The target is a SixA phosphatase family protein from Sphingomonas.

Target sequence: MKRLAVLRHAKSDWGDAQIDDHNRPLNERGWKAARCMGRELKQRGIKFDLVLASTAARVRETLDGLREKYDFGSAPIQFEPLMYTAGEAELLSLVRDLPESVHAPLLVGHNPGLEQLVKNLTRDDGRGLRGRIAHKYPTAAFALVELPAHRWADVESGSGELVELILPKDLD

Starting binder: MTALEWQFRDLIDELADDPGPNPAELKYVISALKELQDDPRVSPERREYYERLYRRFVERLEEAERR

This is the structural model for those sequences.
Amino acid sequence: MKRLAVLRHAKSDWGDAQIDDHNRPLNERGWKAARCMGRELKQRGIKFDLVLASTAARVRETLDGLREKYDFGSAPIQFEPLMYTAGEAELLSLVRDLPESVHAPLLVGHNPGLEQLVKNLTRDDGRGLRGRIAHKYPTAAFALVELPAHRWADVESGSGELVELILPKDLD
Amino acid sequence: MTALEWQFRDLIDELADDPGPNPAELKYVISALKELQDDPRVSPERREYYERLYRRFVERLEEAERR
Repeated sequence: MKRLAVLRHAKSDWGDAQIDDHNRPLNERGWKAARCMGRELKQRGIKFDLVLASTAARVRETLDGLREKYDFGSAPIQFEPLMYTAGEAELLSLVRDLPESVHAPLLVGHNPGLEQLVKNLTRDDGRGLRGRIAHKYPTAAFALVELPAHRWADVESGSGELVELILPKDLD
Repeated sequence: MTALEWQFRDLIDELADDPGPNPAELKYVISALKELQDDPRVSPERREYYERLYRRFVERLEEAERR
């Protein structure tokens, strides 16, 4: 049983036009959402054994905000430059290249790649959590996908079930 | 998509659903969309899409500044 978690970075500060996008930080609402997400992950007892994250400042700061309320334990946090511009295909390739010793990875990154990945991996059975992201996968959204594949290399589109979903409106 | 388009897709997606972006955020998005419209590597179909978004965000900025 493979479990893949996907977190989109929290809300960014767009007020300074001179900041290079890679270095764009979170705004105050983004920091609050990241902390609340960390608290929610702790309360639900959700754990990871690897974190793969974009190198963007807003992703790093989302992780920093989570860490104020949530303990990643011994999970390594790996920053992957290619995740800054990765589309769904590149993200799926990263997932399929995961070591078999990894059972609960967390991806932290950007739309549209993350939204496309979550939607393409999960069945749309017209029920429950999947319907809640039919139109949008917003900033700070967290999804946990259960995949039937025995190996990461064998993960197929449409095969997964969305088993946890935490949206910003679920926080506070 | 070009790397420039990738940078602005995440931004545009984030702000499209914000119930109340401030004028500085709107001005930044409008500037980014104008750069995309002027980039010769952007396909005609994507250019037309950015032009429609540009008009929408200009309207939102004008409404925000009337308050």

Every structure and binding effect described here is a computational prediction, not a measurement.

Claim: the binder with substitutions Q7E, R9K and E25R binds about as well as the starting design. True or false?

Prediction: false; it binds worse, and no reliable complex emerges. In the starting design, Gln7, Arg9 and Glu25 rest against the target's Asp21, Pro112 and Trp14, respectively. An acid beside Asp21 could be repelled, but the three changes cannot be separated. The starting design remains the incumbent, the design to beat.

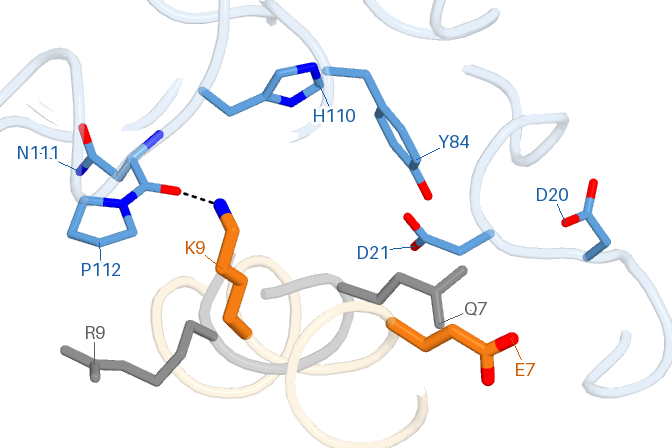
R9K and Q7E near target Asp21 and Pro112, with old side chains gray, new ones orange and target residues blue. In every panel, a dashed line is a polar contact in that particular model; the text counts only contacts that most of the models share.

Is complex formation favoured or disfavoured by W6Y, E14F and E25L?

Prediction: neither; it is about unchanged, so the incumbent stays. In the binder's first helix, Phe14 gives up glutamate's salt bridge to target Lys11 and hydrogen bonds to Ser12, lying against Lys11 and Trp14 instead. Tyr6 hydrogen-bonds to the target's Thr85 backbone, and Leu25 still meets Trp14. The binder shifts, and its new contacts may offset those lost.

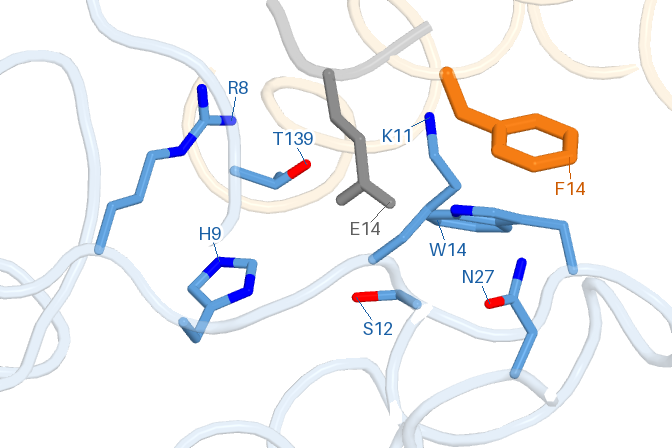
E14F beside target Lys11, Ser12 and Trp14.

Does the binder bind the target better with D10P and L11K?

Prediction: no, worse, with no dependable placement. The incumbent's Asp10 forms salt bridges with target Arg8 and Arg58, while Leu11 leans on Trp14. Proline removes that charge and tends to disrupt helices, and lysine puts a charge where a nonpolar side chain sat. Either could contribute.

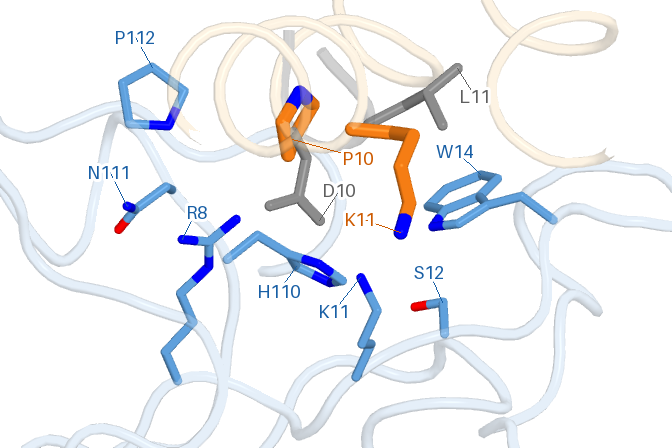
D10P and L11K, overlaid on the earlier pose, near target Arg8 and Trp14.

Claim: the R9Y, D10G, L11A variant and the incumbent bind about equally. True or false?

Prediction: false; the variant binds better and becomes the incumbent. The binder shifts, and Tyr9 lies against target Asn111 as well as Pro112. Gly10 only grazes Trp14, while Ala11 keeps leucine's contact with that ring. Aspartate's salt bridges and its hydrogen bonds to target His9 and His110 disappear, so they are evidently dispensable in this combination. Smaller side chains may let the helix settle more comfortably, though no single substitution can be credited.

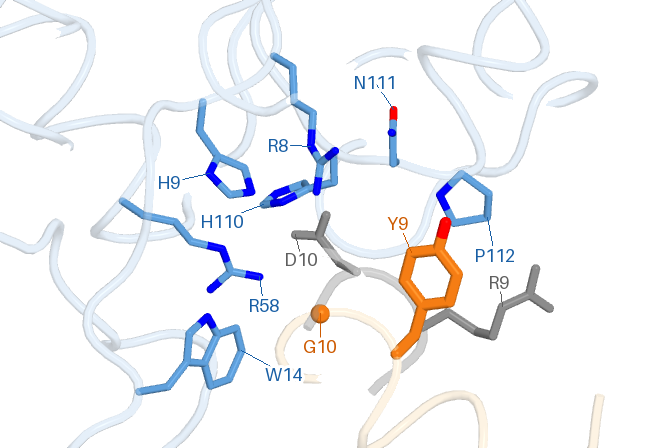
D10G and R9Y near target Arg8, Trp14, Asn111 and Pro112.

Is complex formation favoured or disfavoured by Y9G and E14N?

Prediction: strongly disfavoured, with no credible docking. Glycine removes the ring that covered target Asn111 and Pro112. Asparagine is shorter than Glu14 and uncharged, so it may fail to sustain the hydrogen bonds to target Ser12 and Trp14.

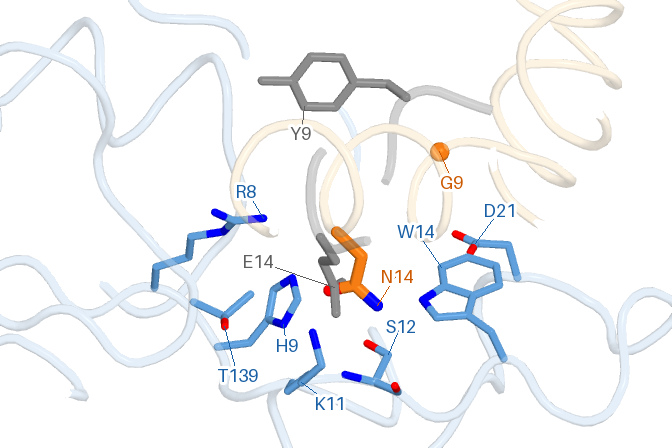
E14N and Y9G, with target Lys11, Ser12, Trp14 and Thr139.

Does the binder bind better with E25D and R46D?

Prediction: no, about the same, and neither is kept. In the second helix, Asp25 retains glutamate's hydrogen bond to the target's Trp14 backbone and adds one to Gly15, but remains near the like charge of target Asp13. Position 46, in the third helix, has no lasting target contact either way.

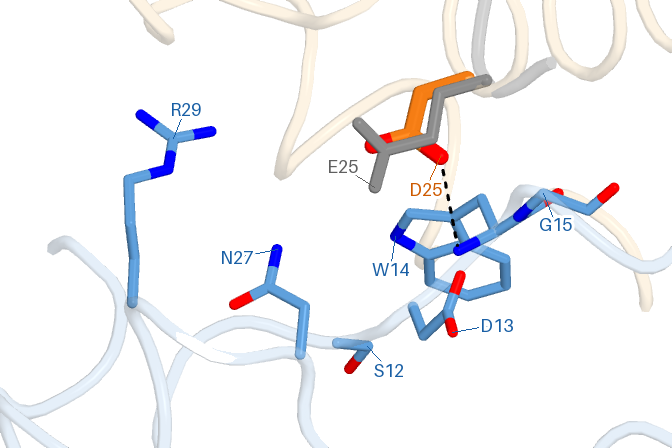
E25D beside target Asp13, Trp14 and Gly15.

Claim: the P21A, Y49E variant and the incumbent bind about equally. True or false?

Prediction: false; the variant binds better and takes over as incumbent. Neither loop position 21 nor third-helix position 49 steadily touches the target, before or after. Elsewhere, binder Tyr28 gains a hydrogen bond to target Arg24, and binder Glu14 loses one to Lys11. These contacts do not explain the gain, which may come through the binder's own fold.

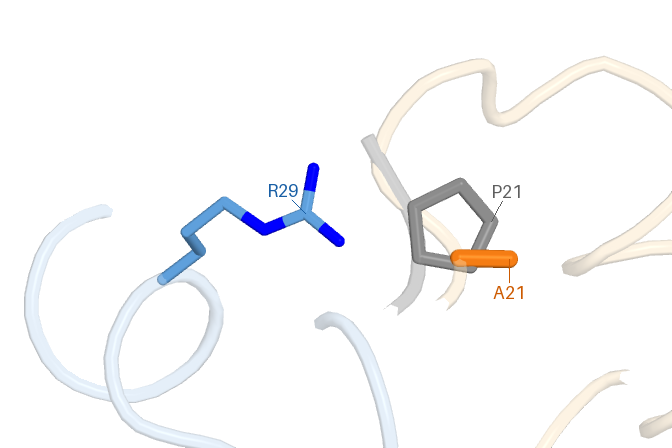
P21A, shown with target Arg29.

Is complex formation favoured or disfavoured by D17E and E25D?

Prediction: neither appreciably, so the incumbent stands. In the binder's loop, Glu17 touches target Lys136 but loses aspartate's salt bridge to it. Asp25 again reaches the target's Gly15 backbone, while binder Tyr28 loses its bond to Arg24. These small changes may cancel.

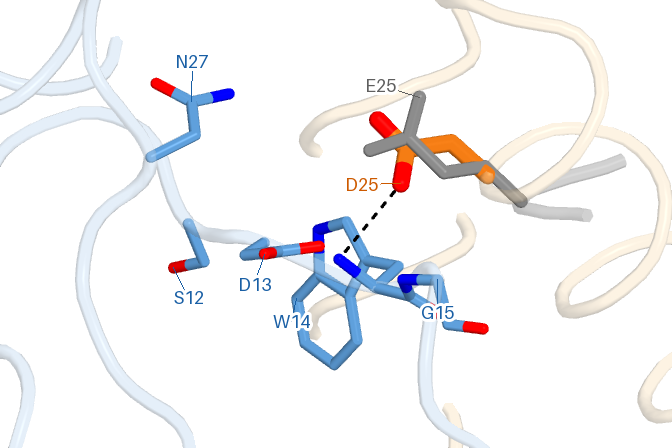
E25D near target Ser12, Trp14 and Gly15.

Does the binder bind better with E14Y, D18Q and Y28L?

Prediction: no, far worse, and its position becomes uncertain. Glu14 hydrogen-bonds to target Ser12 and Trp14, Asp18 pairs with Lys11 and Arg29, and Tyr28 hydrogen-bonds to Arg24. The substitutions strip both charges and Tyr28's hydroxyl. An aromatic at position 14 was tolerated earlier in another setting, so the combined loss may matter most.

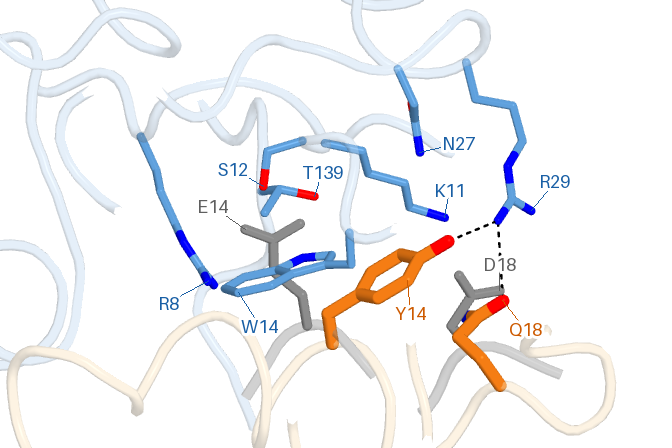
E14Y and D18Q near target Lys11, Ser12, Trp14 and Arg29.

Claim: the D13L, E25L, Y28Q variant and the incumbent bind about equally. True or false?

Prediction: false; the variant binds far worse and finds no convincing fit. Leucine cannot replace binder Asp13's salt bridges to target Arg8 and Lys136, and glutamine lacks Tyr28's broad ring against Trp14 and Ala17. Leu25 appeared in a neutral variant earlier, which makes the other two likelier causes.

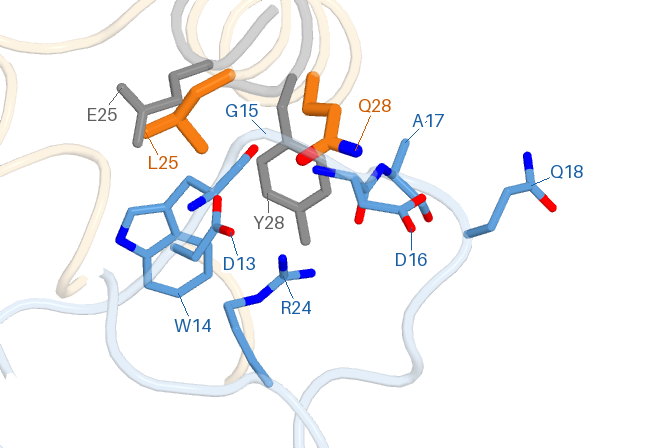
E25L and Y28Q, overlaid on the earlier pose, near target Trp14, Ala17 and Arg24.

Is complex formation favoured or disfavoured by A11Y and A24K?

Prediction: strongly disfavoured; the model cannot place the binder reliably. Ala11 sits against target Trp14, and Ala24 skims Trp14 and Gly15. Both replacements are much larger and may crowd this target loop.

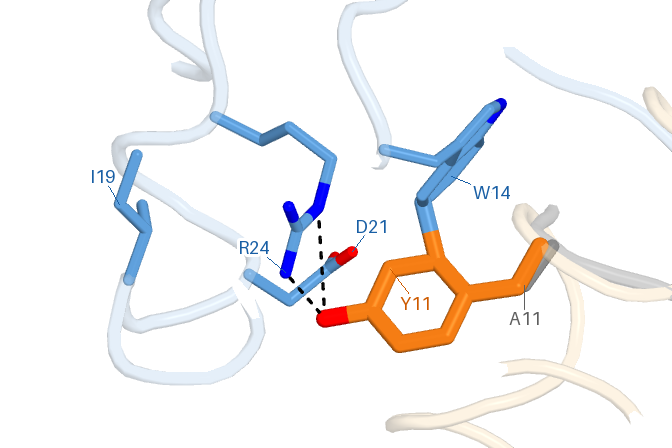
A11Y near target Trp14, Ile19 and Arg24.

Does the binder bind better with E25Q and R66A?

Prediction: no, worse. Gln25 keeps the hydrogen bond to the target's Trp14 backbone and removes the like charge near target Asp13, which might seem helpful. However, binder Glu14, Asp18 and Tyr28 lose polar links to target Trp14, Lys11 and Arg24, respectively. Position 66 makes no regular target contact, and the cause stays unresolved.

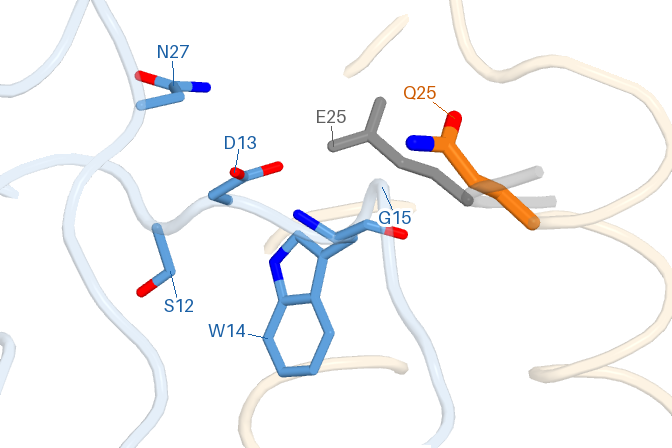
E25Q beside target Asp13, Trp14 and Gly15.

Claim: the W6T, G10F variant and the incumbent bind about equally. True or false?

Prediction: false; the variant binds worse. Thr6 loses tryptophan's contacts with target Ala86, Gly87 and Pro112. Phe10 reaches target Trp14, Tyr84 and His110, but binder Glu25 loses its hydrogen bond to the Trp14 backbone. Filling the space at position 10 apparently does not replace the ring at 6, and may carry its own cost.

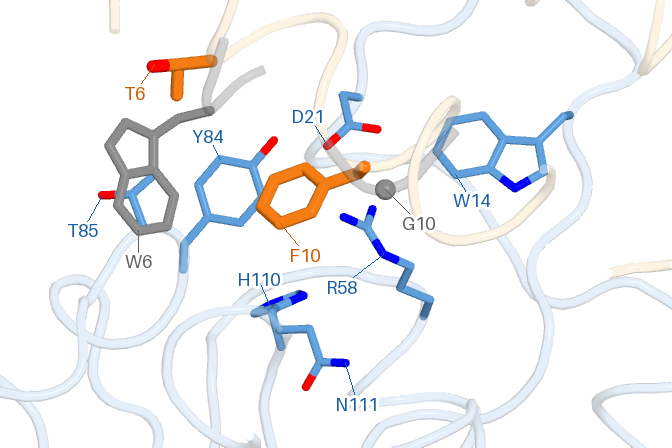
G10F and W6T near target Trp14, Tyr84, Thr85 and His110.

Is complex formation favoured or disfavoured by E25D and V58T?

Prediction: neither; it is essentially unaffected, and the pair is dropped. Asp25 adds its hydrogen bond to the target's Gly15 backbone, while binder Asp18 loses its salt bridge to Lys11, possibly an even trade. Position 58, in the third helix, stays out of steady contact.

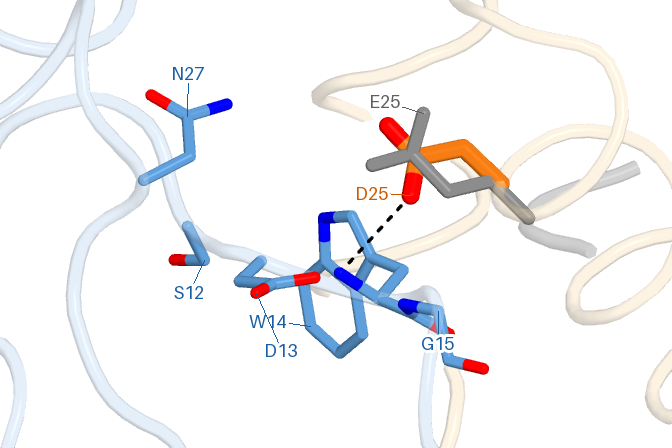
E25D with target Asp13, Trp14, Gly15 and Asn27.

Does the binder bind better with D18N and A24R?

Prediction: no, far worse. Asn18 forfeits the salt bridges to target Lys11 and Arg29 and merely brushes the latter. Arg24 on the binder presses against target Gly15, and binder Glu25 loses its bond to the Trp14 backbone. Lost charge pairing and added bulk are both plausible causes.

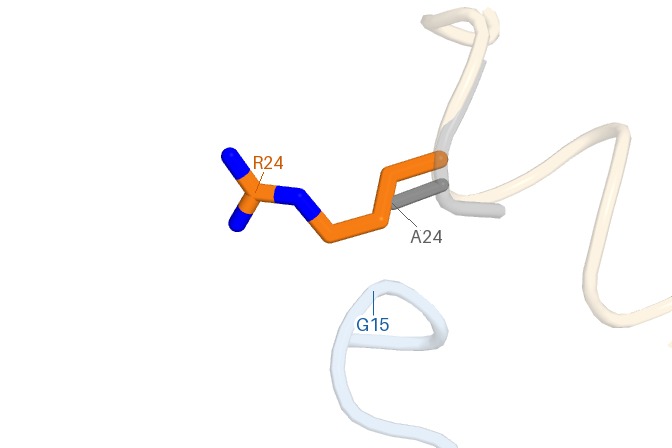
A24R beside target Gly15.

Claim: the A11Q, A24Q variant and the incumbent bind about equally. True or false?

Prediction: false; the variant binds worse. Gln11 still touches target Trp14, and Gln24 skims Gly15. However, binder Tyr28 leaves Trp14 and Arg24 for Gly15 and Asp16, and binder Glu25 loses its hydrogen bond to Trp14. The longer side chains seem to unsettle the second helix's grip on this loop.

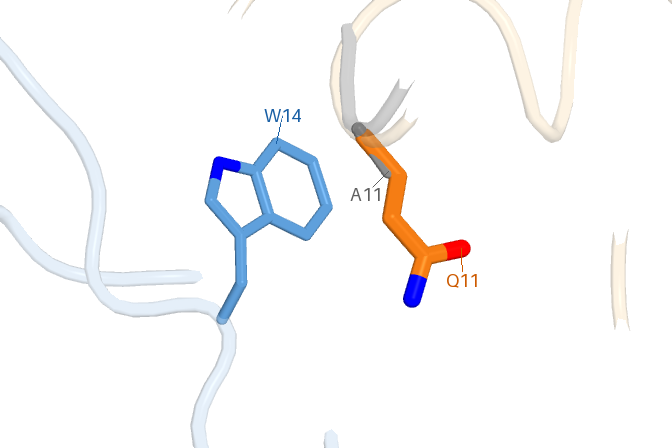
A11Q beside target Trp14.

Is complex formation favoured or disfavoured by E25D and A32G?

Prediction: favoured, and this variant becomes the incumbent. Asp25 hydrogen-bonds to the backbone of both target Trp14 and Gly15. Position 32, in the second helix, has no persistent target contact, yet binder Trp6 gains a hydrogen bond to Tyr84 and Met1 meets Pro112. E25D brought no gain with other partners, so Gly32 or the combination may be responsible, but neither substitution was tested alone.

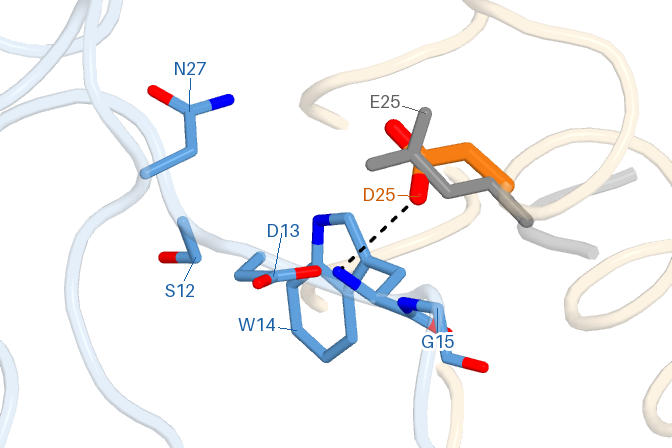
E25D alongside target Ser12, Asp13, Trp14 and Gly15.

Does the binder bind better with E14I and D17N?

Prediction: no, far worse, with no trustworthy complex. Isoleucine cannot make Glu14's side-chain hydrogen bonds to target Ser12 and Trp14, and asparagine cannot form Asp17's salt bridge to Lys136. Removing both acids together probably costs too much.

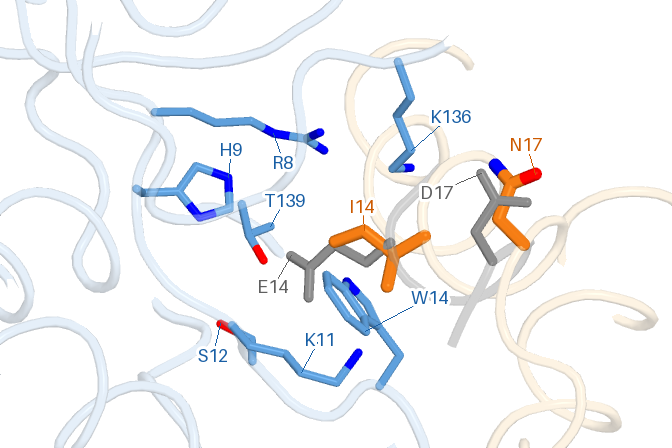
E14I and D17N near target Ser12, Trp14 and Lys136.

The best design overall carries R9Y, D10G, L11A, P21A, E25D, A32G and Y49E. It is predicted to bind far better than the starting design, with a confidently modelled interface.

Final binder: MTALEWQFYGAIDELADDPGANPADLKYVISGLKELQDDPRVSPERREEYERLYRRFVERLEEAERR

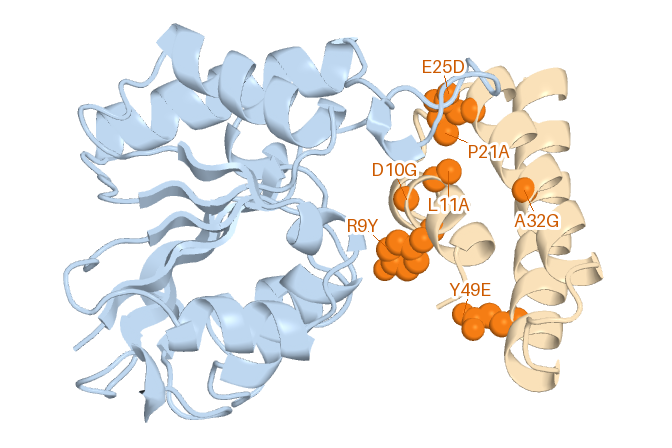
The final complex, with the target pale blue, the binder pale orange and side chains changed from the start as orange spheres.

The predictions favour a binder that surrounds the target's Trp14, using Ala11, Glu14, Leu15, Asp25 and Tyr28. Glu14 and Asp25 also hydrogen-bond to that loop, and Tyr28 to target Arg24. Acids suit the nearby positive charges: binder Asp13 pairs with target Arg8 and Lys136, Asp17 with Lys136, and Asp18 with Lys11 and Arg29. Aromatic rings at binder positions 6 and 9 cover the patch around target Tyr84, Asn111 and Pro112, while small residues appear to suit positions 10, 11 and 24.

The predictions argue against proline at binder position 10, enlarging Ala11 or Ala24, shrinking the aromatics at 6, 9 or 28, and neutralising the acids at 13, 17 or 18. Glu14 is also worth keeping, although one variant tolerated phenylalanine there. Because substitutions always came in groups, these preferences are inferences rather than proven effects of single residues.